Q: How does a nanobody grip a surface where acidic side chains lie among aromatic rings, arginines and exposed loop backbone? Burying polar groups costs them their water, so a binder has to offer something in return. The target is a DUF4242 domain-containing protein.

Target sequence: MATRTFTPEQLEEFDVPYTNLHDEQVDSRRWADTRRCVFRAPDDGKTYEVTYQVPATEHQECDTWFDQDQITAAEVEQVPVTVMQWKPCT

Starting nanobody (VHH): EVQLLESGGGEVQPGGSLRLSCAASGFTISDWTMSWYRQAPGKQREWVSVILRKGITYYAESVKGRFTISRDNAKNTLYLQMSSLRAEDTAVYYCTSLGYPENPAGTGKEYWGQGTLVTVKP

The predicted pose of the binder on its target:
Amino acid sequence: MATRTFTPEQLEEFDVPYTNLHDEQVDSRRWADTRRCVFRAPDDGKTYEVTYQVPATEHQECDTWFDQDQITAAEVEQVPVTVMQWKPCT
Amino acid sequence: EVQLLESGGGEVQPGGSLRLSCAASGFTISDWTMSWYRQAPGKQREWVSVILRKGITYYAESVKGRFTISRDNAKNTLYLQMSSLRAEDTAVYYCTSLGYPENPAGTGKEYWGQGTLVTVKP
Repeated sequence: MATRTFTPEQLEEFDVPYTNLHDEQVDSRRWADTRRCVFRAPDDGKTYEVTYQVPATEHQECDTWFDQDQITAAEVEQVPVTVMQWKPCT
Repeated sequence: EVQLLESGGGEVQPGGSLRLSCAASGFTISDWTMSWYRQAPGKQREWVSVILRKGITYYAESVKGRFTISRDNAKNTLYLQMSSLRAEDTAVYYCTSLGYPENPAGTGKEYWGQGTLVTVKP
């Protein structure tokens, strides 16, 4: 699995997570929501995935990058998936 | 409606120069990340350059020192100044925009122009 490490400063310069290809909530706690962002790194043109957090309310505070100095991001690609569905018998 | 329209492509000799333009409508060009990509016949699309909302620029290693990305906010137009052109720069060049958060943590959207052909004669 190909990965790349970013600093919070690099991600801020890249305007991540605001500038993204995909963003979704993956967890929710009393004080913070955890989100997943897919973005294209401006300096190499490759696509990566990172996890970050946002305050759950306007009265909460949290570090976007979980107080990490180095954020390890997997290189990702968009792929089709097949899902199974339960259907009535004919 | 977001539209991107490239122009300025053509034939050029090796070592020559061209300036590509991308006229944007439907958004303010300085509000989004703007990029150039290219695709040579039979190859995958390749990132060339980017200018971020704050004006910071990055280049693919293969074009550093030869290409300059810029924008004119008054004309809402993105440019790619290409110099010292080589045969391997022959491609269709695409203007792209990225970023349109629907909320503080919303999903961006990617827009593409139709492309402009640059041919560097052997």

A: In general, it must pair charges, satisfy hydrogen bonds and cover nonpolar patches all at once. Every structure and binding effect here is computed, not measured. Numbering is sequential along each chain and follows no antibody scheme. Each round makes a change to the baseline, the best design so far.

Q: What happens when the binder's Tyr58, in CDR2, goes to Phe?

A: Predicted affinity is about the same. The ring stays and the hydroxyl goes, but neither design has a reliable placement on the target, so contacts cannot be assigned.

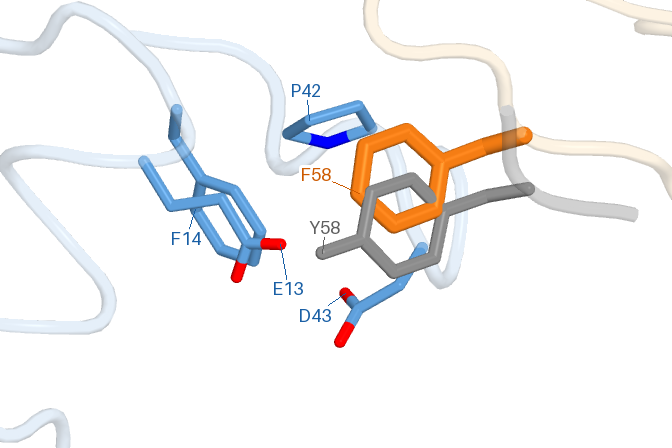
Tyr58 to Phe, with the old side chain gray, the new one orange, and target Glu13, Phe14, Pro42 and Asp43 blue. These views use one predicted model apiece and draw its polar contacts as dashes; the discussion ignores those that don't recur across predictions.

Q: And Glu110 to Trp, in CDR3?

A: That variant is inferior by the score. Losing the charge or adding bulk could be responsible, but the binding mode is too uncertain to tell.

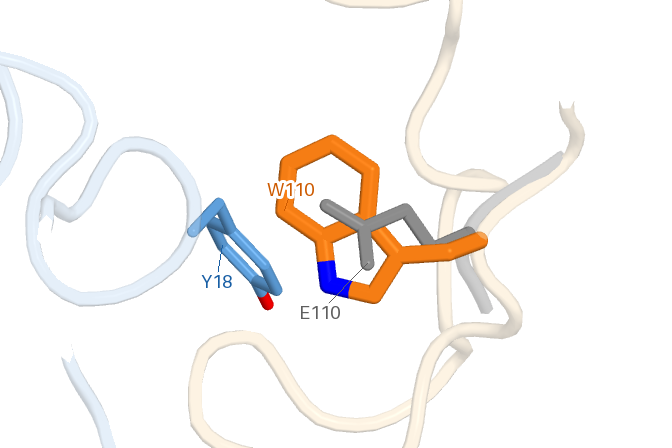
Glu110 to Trp near target Tyr18, with the old binder overlaid on the new pose.

Q: What about Tyr58 to Val?

A: Predicted affinity falls. Since Phe is tolerated and the smaller, branched Val is not, the aromatic ring may matter, though no dependable pose backs that inference.

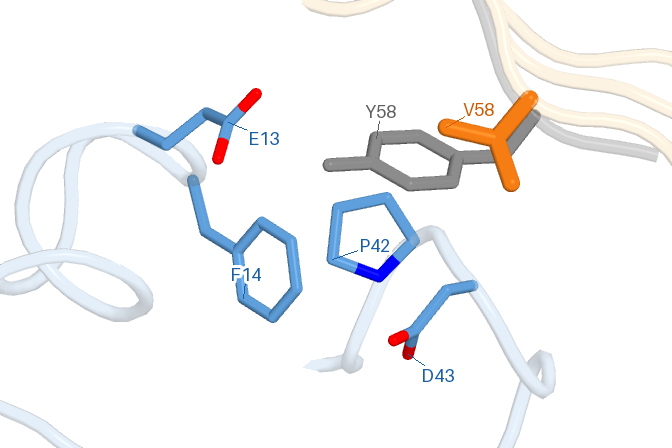
Tyr58 to Val, with target Glu13, Phe14, Pro42 and Asp43.

Q: How does Asp31 to Glu fare in CDR1?

A: It scores about level with the baseline. The acid gains a methylene, and the docking stays unresolved.

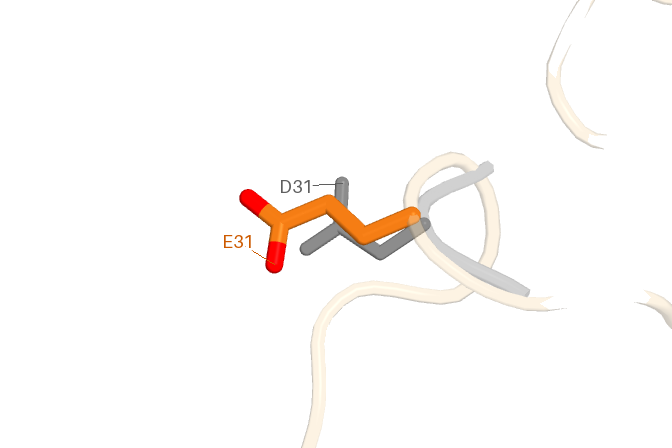
Asp31 to Glu, with no target residue close enough to draw.

Q: And Lys54 to Ile, in CDR2?

A: The result is inferior by the score. A flexible cation becomes a branched hydrocarbon, but there are no trustworthy contacts to explain the loss.

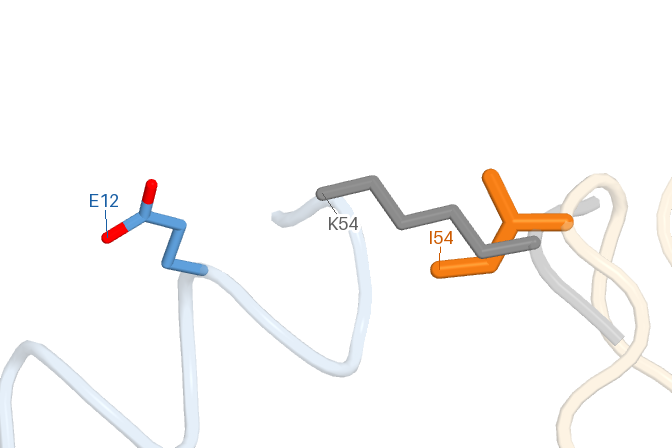
Lys54 to Ile, with target Glu12.

Q: What does Thr107 to Ser do in CDR3?

A: Predicted affinity holds steady. Ser keeps the hydroxyl and drops the methyl, and the placement remains uncertain.

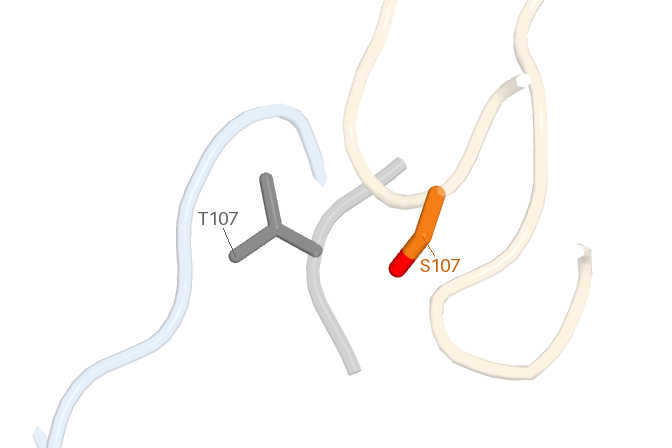
Thr107 to Ser, with the old binder overlaid on the new pose and no target residue in range.

Q: And Thr107 to Lys?

A: The score is essentially unchanged. A long, positive side chain here does not settle the pose, even against an acidic target.

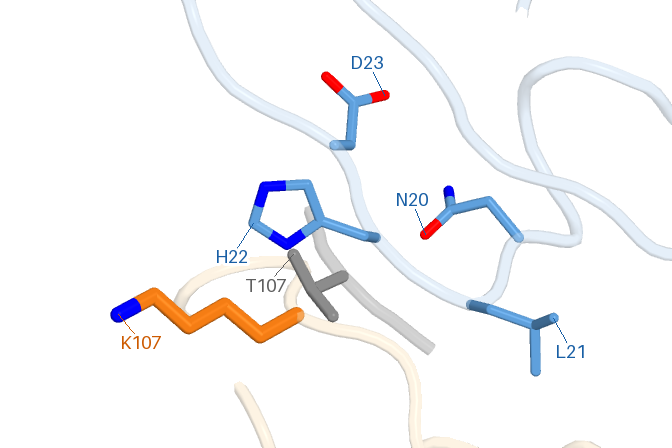
Thr107 to Lys, with target Asn20, Leu21, His22 and Asp23.

Q: What about Pro104 to Ile, in the same loop?

A: It roughly ties with the baseline. Removing proline's ring should free the backbone, but no clear binding mode follows.

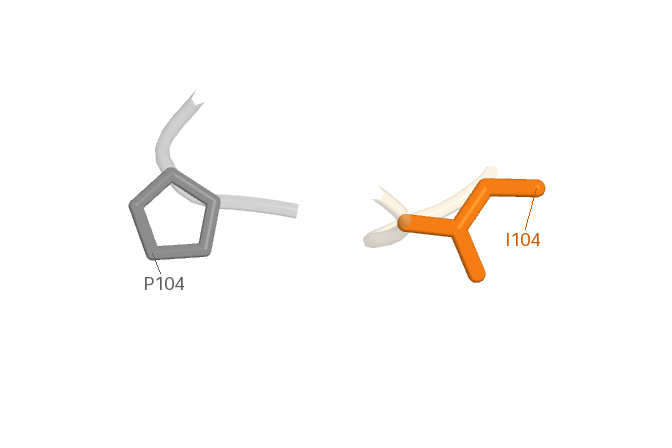
Pro104 to Ile, with the old binder overlaid on the new pose and no target residue nearby.

Q: How about Ile56 to Thr, in CDR2?

A: Predicted affinity hardly moves. Thr is similarly branched but smaller and more polar, and the complex is still poorly defined.

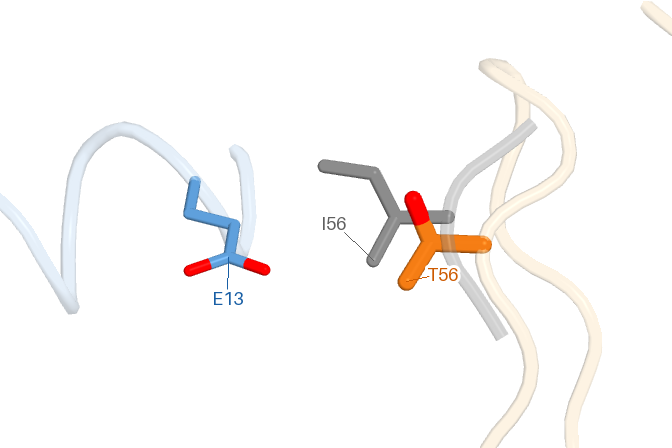
Ile56 to Thr, with target Glu13.

Q: And Ala105 to Glu, in CDR3?

A: The change is neutral by the score. With or without this carboxylate, the nanobody's position is in doubt.

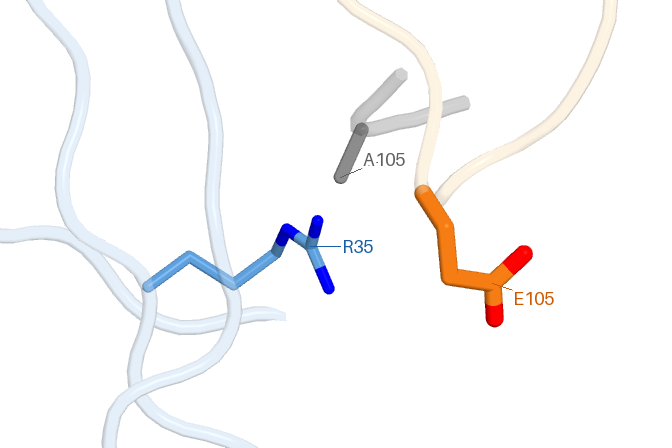
Ala105 to Glu near target Arg35, with the old binder overlaid on the new pose.

Q: What comes of Thr107 to Tyr?

A: There is no appreciable shift in predicted affinity. Small, charged and aromatic replacements all score alike here, which says little while the pose is unsettled. The starting design is still the baseline.

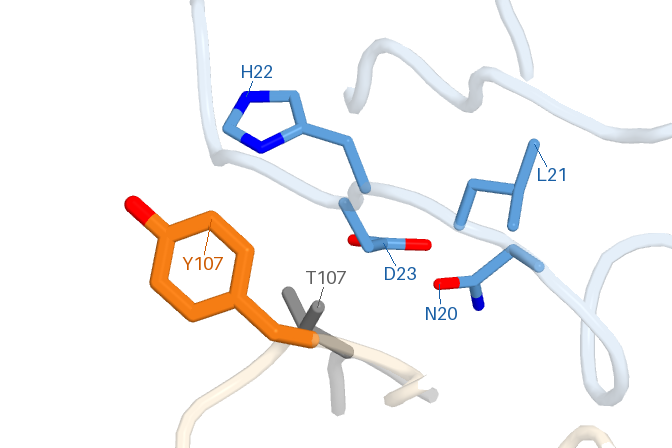
Thr107 to Tyr, with target Asn20, Leu21, His22 and Asp23.

Q: And Gly99 to Glu, in CDR3?

A: Predicted affinity rises sharply, and this becomes the baseline. The nanobody now has a credible pose, yet its Glu99 only grazes target Thr19, so direct contact does not explain the gain. Glycine allows many backbone conformations, and replacing it may bias CDR3 toward a shape that lets neighboring residues engage.

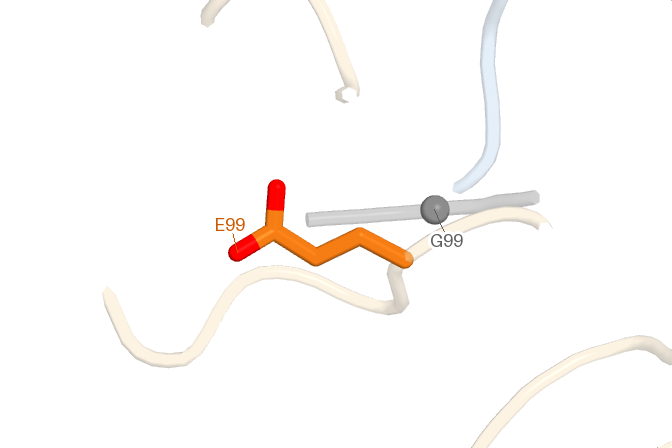
Gly99 to Glu, with no target residue close enough to draw.

Q: Next door, what does Tyr100 to Lys do?

A: It is inferior by the score, so Tyr stays. The binder's Tyr100 rests against Asp15 and Tyr18 in a target loop. Lys forms a salt bridge with Asp15 but gives up Tyr18, and binder Pro101 loses its contact with that ring too. Binder Gly108 gains a main-chain hydrogen bond with the backbone of target Asn20. The new polar bonds apparently fail to repay the lost packing, perhaps because water competes for them.

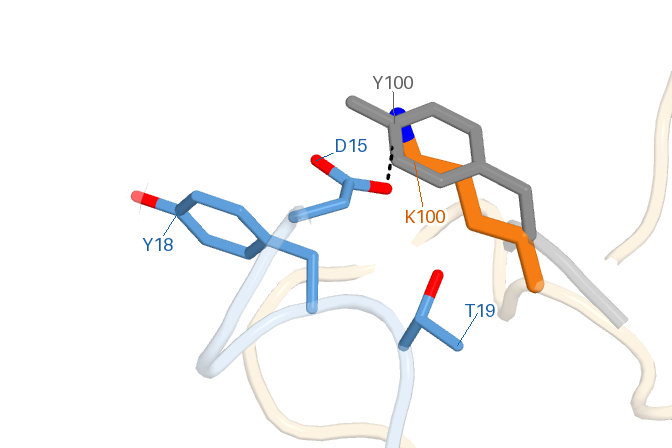
Tyr100 to Lys, with target Asp15, Tyr18 and Thr19.

Q: And Pro101 to His?

A: This design is superior by the score, and His101 is carried forward with Glu99. Where Pro101 leans on target Tyr18, His101 makes a backbone-to-backbone hydrogen bond with it. Proline lacks an amide hydrogen and restricts the chain, so the benefit plausibly comes from an ordinary backbone at this CDR3 position more than from the imidazole.

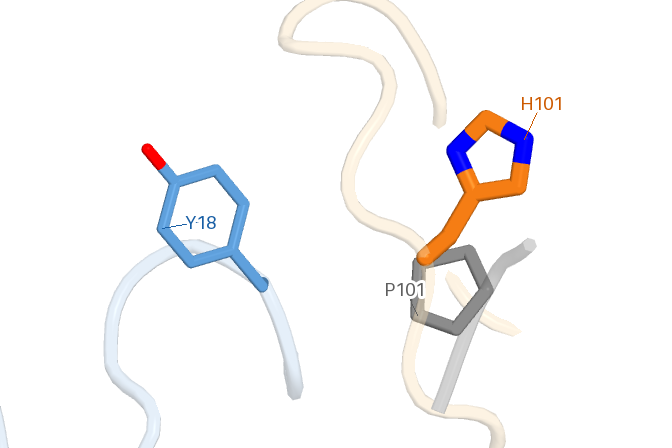
Pro101 to His, with target Tyr18.

Q: What about Leu98 to Phe, also in CDR3?

A: Predicted affinity falls steeply, and Leu is kept. The binder's Leu98 nestles against target Thr19, Asn20 and Leu21. Phe retains Thr19 and Leu21 but exchanges Asn20 for Arg40. Farther along, binder Pro104 gains contact with target Pro17, while binder Thr107 loses both its packing against target His22 and its hydrogen bond to the backbone of Asp23. The larger ring seems to displace the loop from that strand.

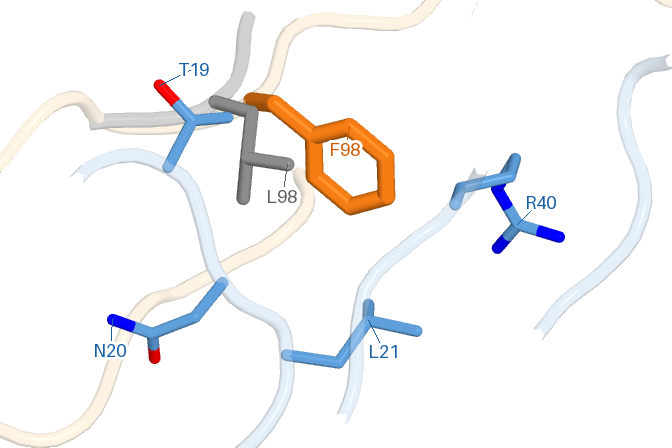
Leu98 to Phe, with target Thr19, Asn20, Leu21 and Arg40.

Q: How does Tyr58 to Phe fare on this baseline?

A: The two are about even by the score, and Tyr remains. Either ring lies against target Phe14, Pro42 and Asp43, but only Tyr hydrogen-bonds to target Glu13. That bond appears to add little. Together with the earlier loss for Val, this suggests that the ring is the useful part.

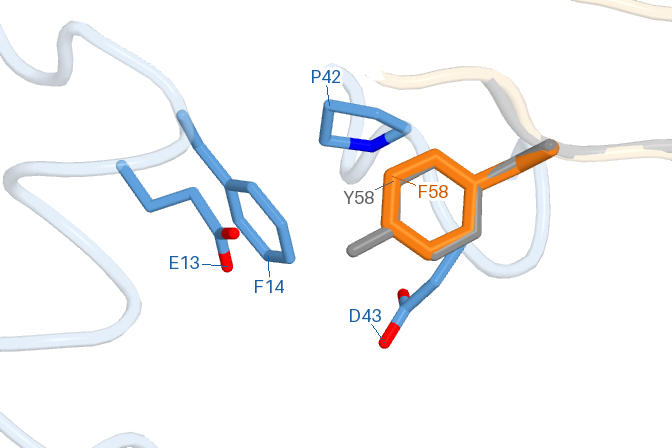
Tyr58 to Phe, with target Glu13, Phe14, Pro42 and Asp43.

Q: And Gly106 to Ile, in CDR3?

A: Predicted affinity rises, and the change joins the baseline. Gly106 only brushes target Asn20 and Asp23, whereas Ile106 hydrogen-bonds to Asn20 through its backbone. The backbones of binder Pro104 and Gly108 also gain hydrogen bonds to Asn20, and Pro104 settles against target Pro17. Since the new bonds use the binder's main chain, Ile probably acts by shaping the loop.

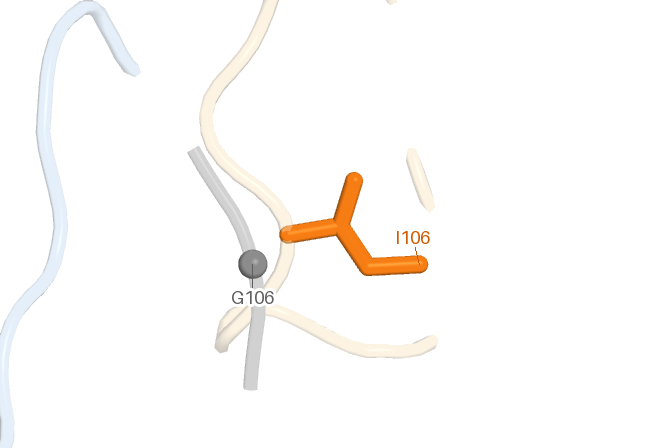
Gly106 to Ile, with no target residue close enough to draw.

Q: Which design is best overall?

A: The one combining Gly99 to Glu, Pro101 to His and Gly106 to Ile. It is far superior to the start by the score, and its interface is predicted with confidence.

Final sequence: EVQLLESGGGEVQPGGSLRLSCAASGFTISDWTMSWYRQAPGKQREWVSVILRKGITYYAESVKGRFTISRDNAKNTLYLQMSSLRAEDTAVYYCTSLEYHENPAITGKEYWGQGTLVTVKP

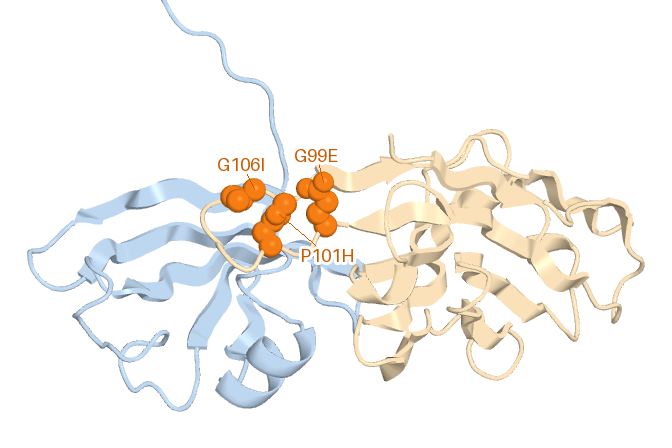
The final complex, with the target pale blue, the binder pale orange, and the changed side chains Glu99, His101 and Ile106 as orange spheres.

Q: So what does this target want from a binder?

A: The predictions favor a CDR3 whose backbone can hydrogen-bond to target Tyr18 and Asn20. In the binder, that means Glu over Gly at 99, His over Pro at 101 and Ile over Gly at 106, probably for loop shape and backbone bonding, though other replacements there are untested. They also favor a medium aliphatic Leu98 against target Thr19 and Leu21, and an aromatic Tyr100 against target Asp15 and Tyr18. Binder Thr107 ties the loop to target His22 and Asp23.

In CDR2, they favor an aromatic ring at 58, with the hydroxyl optional. It joins binder Val50, Leu52, Ile56 and framework Trp47 in covering the patch around target Glu13, Phe14 and Pro42. The modelled salt bridges join binder Arg53 to target Asp15 and binder Glu110 to target Arg40, which also hydrogen-bonds to framework Tyr37.

The changes to avoid, by the score, are Phe at 98 above all, then Lys at 100, Val at 58, Trp at 110 and Ile at 54, with the last three judged only in designs whose pose is uncertain.